# A nanobody against a RidA family protein

Target, a RidA family protein: MTAQESGRNDPEDSPQIVQTSDAPEPVGPYSQAVMSGDLIFCSGQLGIDPVSGAIVQGDVADQARRALRNLSEILEASGSRVANVLKVTVYVRNIKDFALVNQVYADFFGEYRPSRSVVEVSGLPKNALIEIDLIAKR

Starting nanobody binder, numbered sequentially along the chain: QVQLVESGGGLVQAGDSLRLSCAASGRLSFIKSMGWFRQAPGKERERVASISAYTDKTDYADSVKGRFTISRDNAKRTLYLQMNTLKPEDTAVYYCAARTFIDNYYWGQGTQVTVSS

Backbone model:
Amino acid sequence: MTAQESGRNDPEDSPQIVQTSDAPEPVGPYSQAVMSGDLIFCSGQLGIDPVSGAIVQGDVADQARRALRNLSEILEASGSRVANVLKVTVYVRNIKDFALVNQVYADFFGEYRPSRSVVEVSGLPKNALIEIDLIAKR
Amino acid sequence: QVQLVESGGGLVQAGDSLRLSCAASGRLSFIKSMGWFRQAPGKERERVASISAYTDKTDYADSVKGRFTISRDNAKRTLYLQMNTLKPEDTAVYYCAARTFIDNYYWGQGTQVTVSS
Repeated sequence: MTAQESGRNDPEDSPQIVQTSDAPEPVGPYSQAVMSGDLIFCSGQLGIDPVSGAIVQGDVADQARRALRNLSEILEASGSRVANVLKVTVYVRNIKDFALVNQVYADFFGEYRPSRSVVEVSGLPKNALIEIDLIAKR
Repeated sequence: QVQLVESGGGLVQAGDSLRLSCAASGRLSFIKSMGWFRQAPGKERERVASISAYTDKTDYADSVKGRFTISRDNAKRTLYLQMNTLKPEDTAVYYCAARTFIDNYYWGQGTQVTVSS
């Protein structure tokens, strides 16, 4: 009888933790994403292969591609999709890489154009060349 | 862009096996998943099987589970559908498909599979 009261905790009243084995496991005190109501907040992703745990071989374009794929898996686990992305933030080690990153980005989003910021940073974890985070709706 | 060319269709008897192939070319880096769809006369096109472009995750329509196996060979840029224990109701044009990250699809021309009783 009281076991049926589990439905009284409306998930939309509390943040929901998103976790999937198809994206890199967190290596620190964070979640792959957190949902609140209709909004999904994805942690920044590096170009890490979730199986090996290592940054993929290649240049910034290869790392960008992998980071975006990781975010796509997290979105799918959240019940969302790439076309529902609202804001993207791109962190690059070298702003001269922007044109190459932009091409990968454009291929990934196709004709869809979410809002975006791109910034150069002095360092990223694991000496990565790029990190990407995003906010999406369900 | 992406081009997909199916092969391996034909006329077989119930209980036989067939293996379909799909050769993919073009820019595949923005493809999220690939799959097989089929369309029988007078019916809507339906998903048969899909496989992630980056993982080993697969998904199958209930009507083909246990009989069909989707696989890929990344070095050959080729998608396969192994169809075992074929039934007359499997008769359809089979299409290879590639799905982008924004859920647009690229389609092959289709290959006919006909299963006689």

All structures and binding outcomes here are computational predictions, not measurements.

## CDR3 and the target's nonpolar surface

Once Ser29Arg and Phe101Ala are introduced, the predicted interaction weakens greatly. In the starting binder, Ser29 of CDR1 makes a backbone hydrogen bond with target Arg69, and Phe101 of CDR3 lies against target Arg69, Ser72 and Phe108. The mutant cannot be placed reliably on the target. Losing the ring and adding positive charge near Arg69 could each be responsible. The start remains the working design.

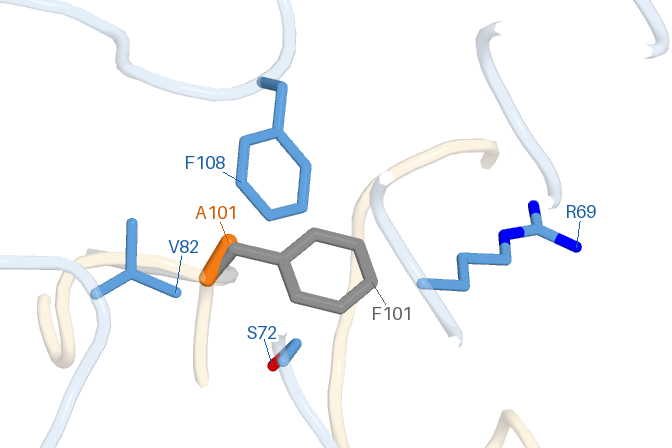
Phe101Ala beside target Arg69, Ser72, Val82 and Phe108, with the old side chain gray, the new one orange and target residues blue. The close-ups each come from a single predicted structure, whose polar contacts are dashed; a bond that most other predictions lack is treated as absent in the text.

The predicted effect of Phe101Tyr with Ile102Phe is strongly detrimental. The binder's Ile102 normally nestles against target Val82, Phe109 and Glu111. With both neighbouring CDR3 side chains enlarged, no dependable binding arrangement emerges, perhaps because they crowd the site.

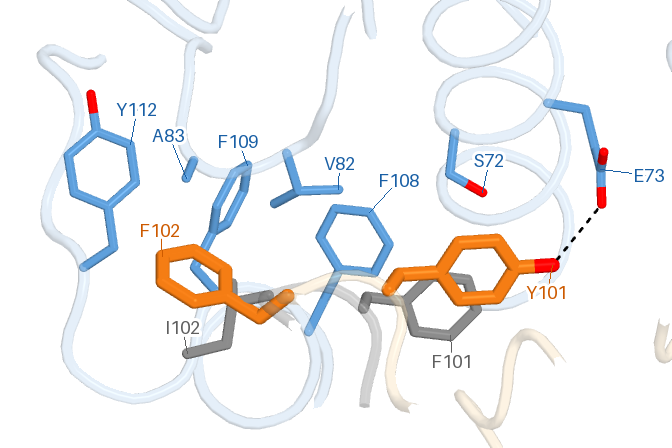
Phe101Tyr and Ile102Phe near target Ser72, Val82, Phe108 and Phe109.

As I read the prediction, Ser52Phe with Ile102Phe is a large loss for binding. The binder's Ser52, in CDR2, has no lasting target contact to lose, yet the mutant's position is again uncertain. Suspicion falls on the shared Ile102Phe, since a rigid ring may not fit where a branched chain does, but neither mutant isolates it.

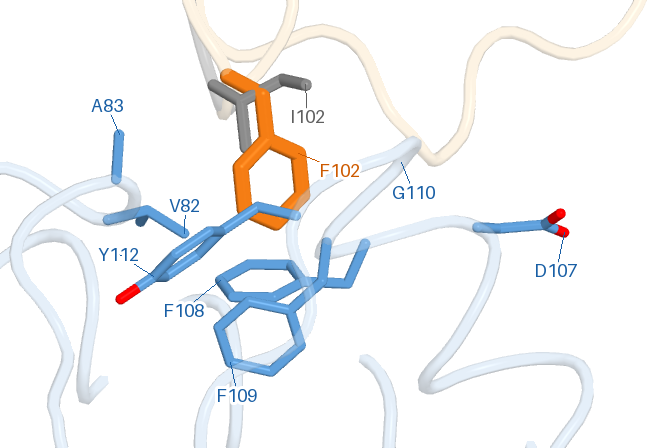
Ile102Phe near target Val82, Ala83 and Phe109, with the mutant laid onto the earlier design's pose.

## The CDR loops along the target's helices

Introducing Lys57Arg is expected to leave binding about the same. The binder's Lys57, in CDR2, rests against Asp22 in a target loop and forms a salt bridge with it. Arginine keeps the bridge and also reaches target Glu73. The added pairing brings no clear benefit, so the working design keeps lysine.

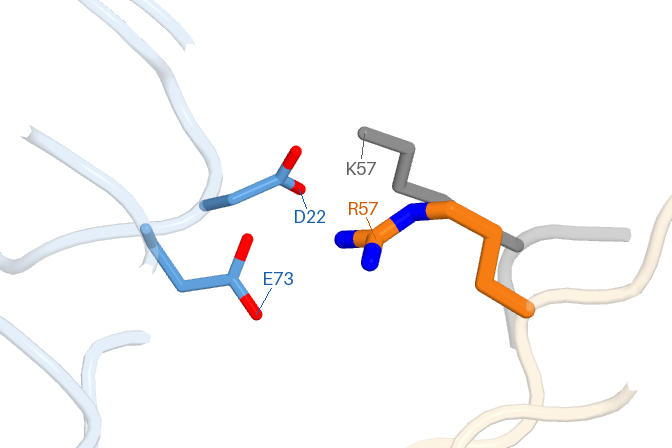
Lys57Arg with target Asp22 and Glu73.

Following Ser29Leu and Phe101Tyr, predicted binding is reduced. The binder's Leu29 loses the backbone hydrogen bond to target Arg69, while Tyr101 leaves Arg69 and lies against target Ser72, Val82 and Phe108. Nearby, binder Phe30 gains contact with target Arg65 and Phe108, and binder Ile102 trades target Val82 for Gly110. Tyrosine can evidently be accommodated, but this rearranged interface is not adopted.

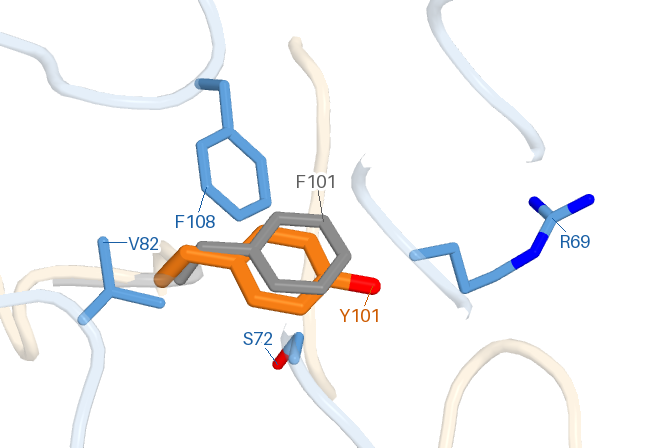
Phe101Tyr among target Arg69, Ser72, Val82 and Phe108.

Ser52Arg with Arg99Trp is a probable improvement on this target. Where the binder's serine made no lasting contact, Arg52 forms salt bridges with target Glu73 and Glu76. These glutamates lie about a helical turn apart, so one long, positive side chain can reach both. In CDR3, Arg99 only grazed target Glu76, and Trp99 has no consistent partner. The new bridges are the likelier explanation, though the changes are not separated. Both enter the working design.

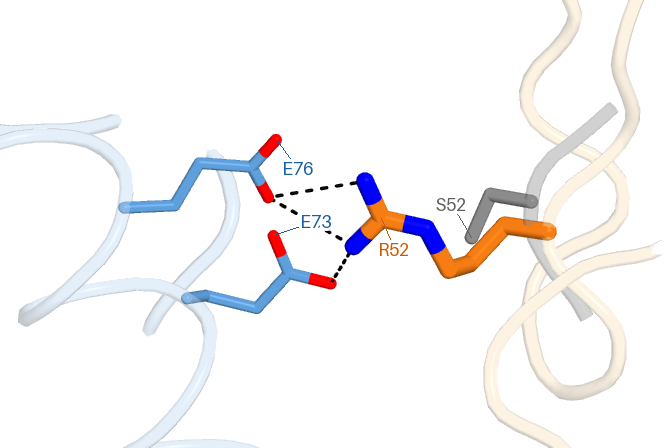
Ser52Arg with target Glu73 and Glu76.

Once Tyr54Asp and Phe101Leu are made, the modelled interaction weakens sharply. In the working design, Tyr54 of CDR2 lies across target Arg69 and Glu73 and hydrogen-bonds to Glu73, while binder Phe101 touches target Arg69, Ser72, Val82 and Phe108. The mutant has no reliable placement. It lacks both rings and brings a negative charge near Glu73, any of which may matter.

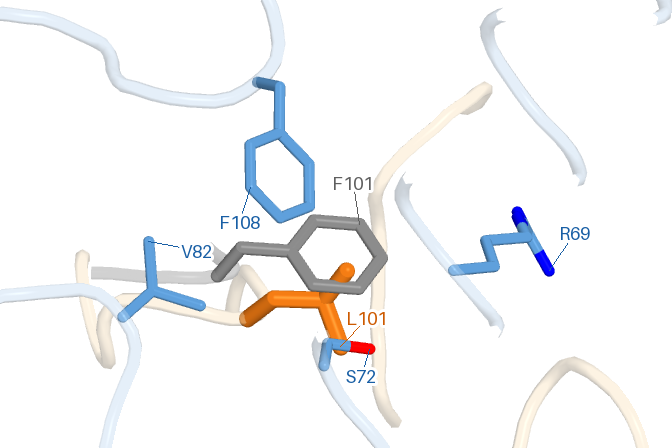
Phe101Leu near target Arg69, Ser72, Val82 and Phe108.

The computed effect of Arg52Asp with Asn104Pro is severely detrimental, and the mutant's position on the target is unresolved. Aspartate at binder position 52 would face target Glu73 and Glu76 with their own charge. Proline in CDR3 cannot supply the hydrogen bond that Asn104 gives target Glu111, and it also constrains the backbone. Either could account for the result.

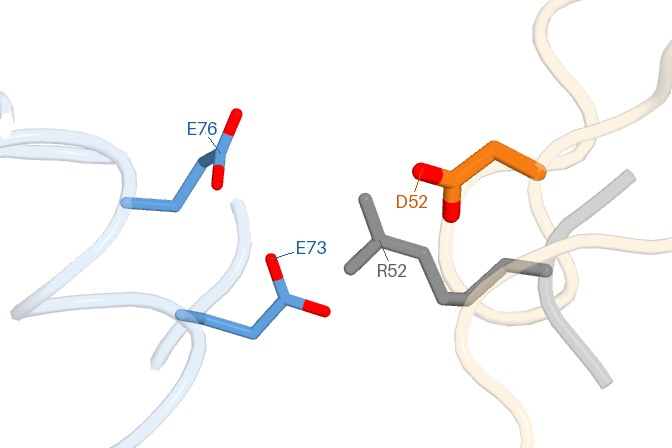
Arg52Asp near target Glu73 and Glu76.

The way I see it, Tyr54Thr with Phe101Tyr is a predicted loss for binding. The binder's Tyr101 keeps the contacts of phenylalanine and adds a hydrogen bond to target Arg69. Its short Thr54, however, only brushes target Arg66, Arg69 and Glu73, without the hydrogen bond that tyrosine made to Glu73. The loss at position 54 plausibly outweighs anything the new hydroxyl offers.

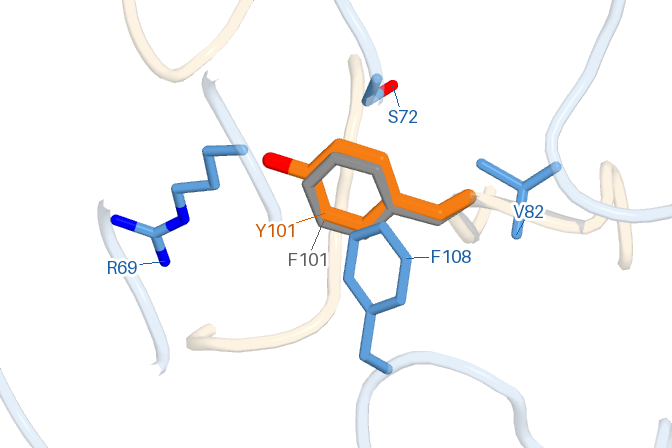
Phe101Tyr beside target Arg69, Ser72, Val82 and Phe108.

Introducing Lys57Arg, now alongside binder Arg52, is predicted to leave binding essentially intact. Arginine keeps lysine's salt bridge to target Asp22 and adds bridges to target Glu73 and Glu76. Further charge pairs need not help, perhaps because exposed charges are already well satisfied by water. Lysine stays.

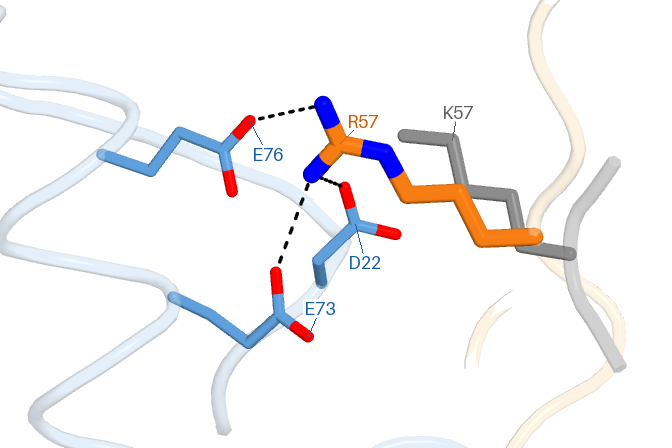
Lys57Arg with target Asp22, Glu73 and Glu76.

## CDR1 and the target's Asp107

Following Phe30Tyr, predicted binding is enhanced. Either ring at this CDR1 position rests against target Asp107, and the hydroxyl makes no new hydrogen bond to the target. The gains lie elsewhere: binder Lys57 bridges to target Glu73, and binder Ile102 reaches target Gly110. A small shift of the whole nanobody may be responsible, as the local contact does not explain the result. Tyr30 joins the working design.

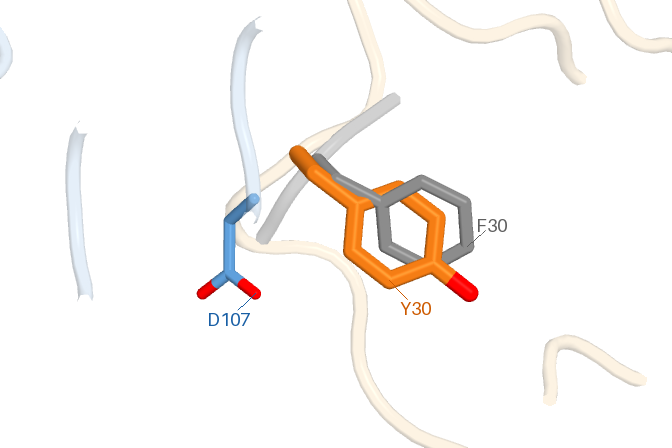
Phe30Tyr against target Asp107.

For Tyr30Phe with Thr55Ser, the forecast is a probable improvement. The binder's restored Phe30 still rests on target Asp107. In CDR2, Thr55 only skimmed target Arg66, and Ser55 makes no lasting contact. Binder Lys57 gains a bridge to target Glu76, while binder Ser29 loses its backbone bond to target Arg69.

This mutant differs from the working design before Phe30Tyr only by Thr55Ser, which points to serine as the useful change. Removing a methyl group may let CDR2 settle differently, though the contacts at position 55 do not show why. Both changes are carried forward.

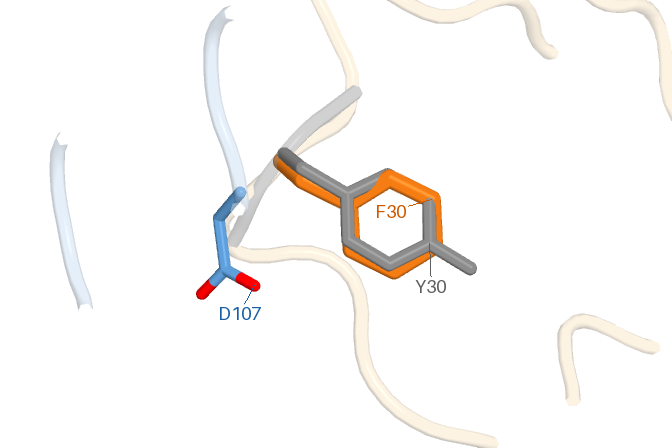
Tyr30Phe against target Asp107.

## The charged and aromatic contacts of CDR2 and CDR3

Once Phe101Leu and Asp103Asn are introduced, the predicted interaction weakens greatly, with no trustworthy arrangement on the target. Leucine lacks the broad, flat face that binder Phe101 presents to target Arg69 and Phe108. Asparagine resembles binder Asp103 in shape but lacks the charge for its salt bridge with target Arg81. The two costs cannot be told apart.

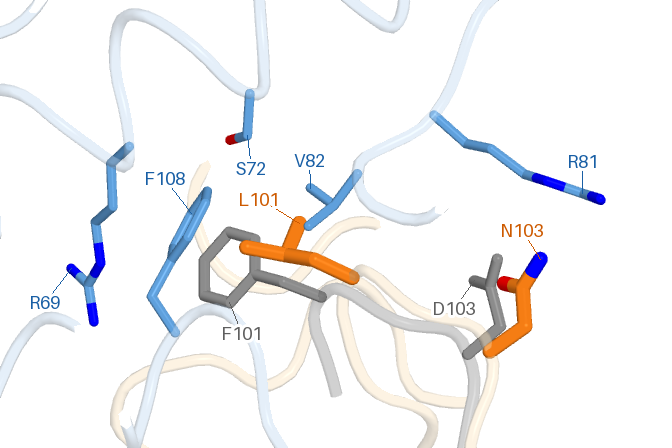
Phe101Leu and Asp103Asn near target Arg69, Arg81, Val82 and Phe108.

The predicted effect of Arg52Asn is strongly detrimental. The binder's short, neutral Asn52 scarcely reaches target Glu73, and the salt bridges from this position to Glu73 and Glu76 disappear. Binder Lys57 loses its bridges to the same glutamates. This single change shows that the modelled interface depends on Arg52, which may also hold CDR2 where Lys57 can contribute.

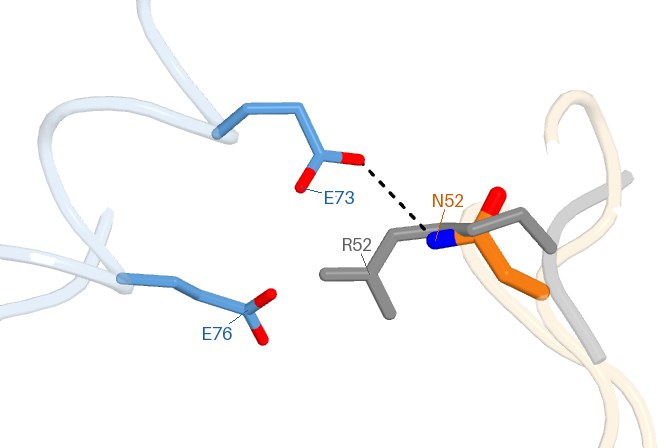
Arg52Asn with target Glu73 and Glu76.

I read Tyr54Phe with Phe101Arg as a large predicted loss for binding, and the mutant cannot be positioned with confidence. The binder's Phe54 has no hydroxyl to offer target Glu73. Its Arg101 would put positive charge beside target Arg69 and the nonpolar Val82 and Phe108. That looks the harsher change, but the pair does not establish it.

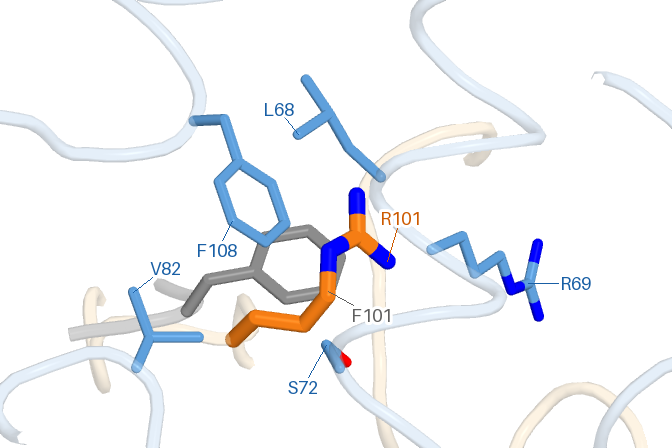
Phe101Arg near target Leu68, Arg69, Ser72, Val82 and Phe108.

Introducing Ile102Leu and Asn104Arg is expected to lower binding substantially. The binder's Leu102 keeps target Val82 and Phe109 and gains Ala83, but leaves Gly110 and Glu111. Its Arg104 loses the hydrogen bond to target Glu111 and finds no stable partner, despite its complementary charge.

The disturbance spreads. Binder Arg52 loses target Glu76, and binder Tyr54 loses target Glu73. In CDR1, Phe30 meets target Arg65 and Leu68, while Arg27 comes near the like-charged target Arg65. This suggests that the CDR3 side chains help orient the entire nanobody.

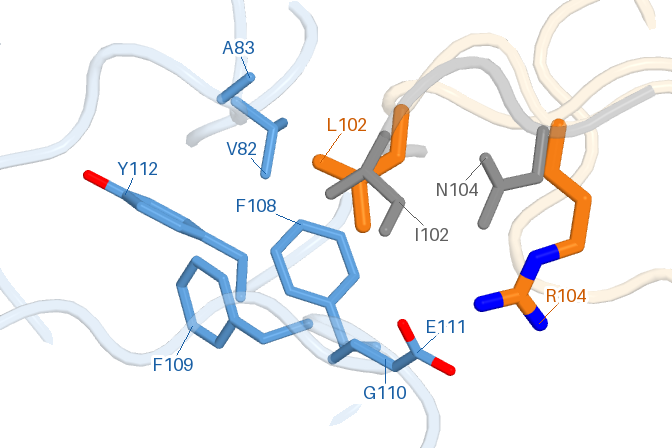
Ile102Leu and Asn104Arg near target Val82, Ala83, Phe109, Gly110 and Glu111.

Following Tyr54Glu, predicted binding is greatly reduced. The binder's Glu54 still touches target Arg69 and forms a salt bridge with target Arg66, but loses the contact and hydrogen bond with Glu73. Binder Lys57 also lets go of target Glu76, and binder Ile102 of target Gly110. Tyrosine probably suits this mixed-charge surface because its ring can lie along an arginine while its neutral hydroxyl bonds to a glutamate.

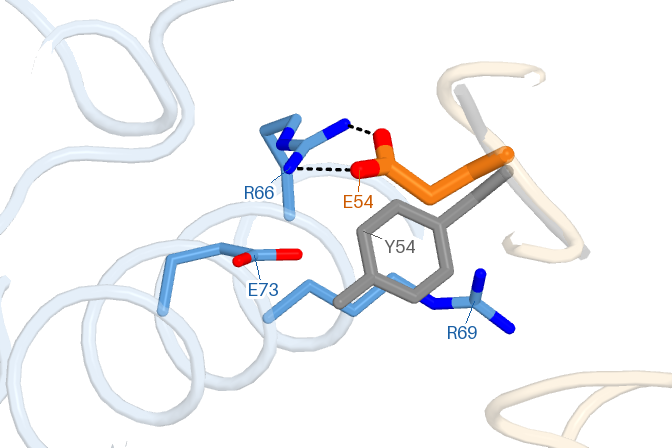
Tyr54Glu with target Arg66, Arg69 and Glu73.

For Phe101Ser with Ile102Ser, the prediction is a probable severe impairment, with no dependable binding geometry. Small, polar serines cannot cover target Val82, Phe108 and Phe109 as the binder's original side chains do. Losing that buried nonpolar surface is the likely cause.

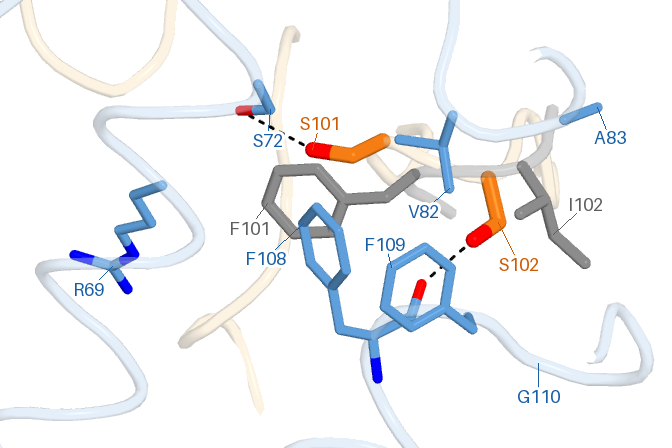
Phe101Ser and Ile102Ser near target Arg69, Val82, Phe108 and Phe109.

## The interface as a whole

The best design carries Ser52Arg, Thr55Ser and Arg99Trp. It is predicted to bind far better than the start, and its interface is modelled with confidence.

Final nanobody: QVQLVESGGGLVQAGDSLRLSCAASGRLSFIKSMGWFRQAPGKERERVASIRAYSDKTDYADSVKGRFTISRDNAKRTLYLQMNTLKPEDTAVYYCAAWTFIDNYYWGQGTQVTVSS

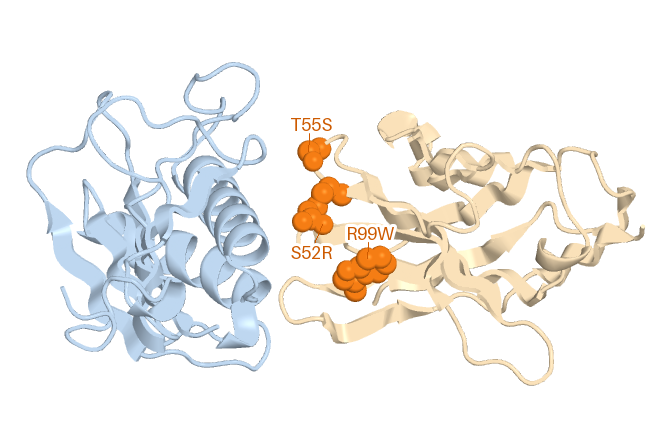
The final complex, with the target pale blue, the binder pale orange and side chains that differ from the start shown as orange spheres.

The predictions favor a long, positive side chain at binder position 52, facing target Glu73 and Glu76. Position 57 can offer either lysine or arginine to target Asp22 and those glutamates. Position 54 does best with tyrosine spanning target Arg69 and Glu73, and position 55 with serine rather than threonine.

In CDR3, they favor Phe101 and Ile102 over the target surface around Val82, Phe108 and Phe109, followed by Asp103 for target Arg81 and Asn104 for target Glu111. These preferences are less certain individually, because each was tested only in paired changes. In CDR1, an aromatic ring at position 30 and the untested Arg27 meet target Asp107. Trp99 is retained without evidence of a benefit of its own.

The predictions argue against short neutral or acidic side chains at binder position 52, acidic ones at 54, and shrinking, enlarging or adding charge to the nonpolar pair at 101 and 102. They also warn against trading an established contact for an attractive salt bridge, since the fit of the whole nanobody can shift with it.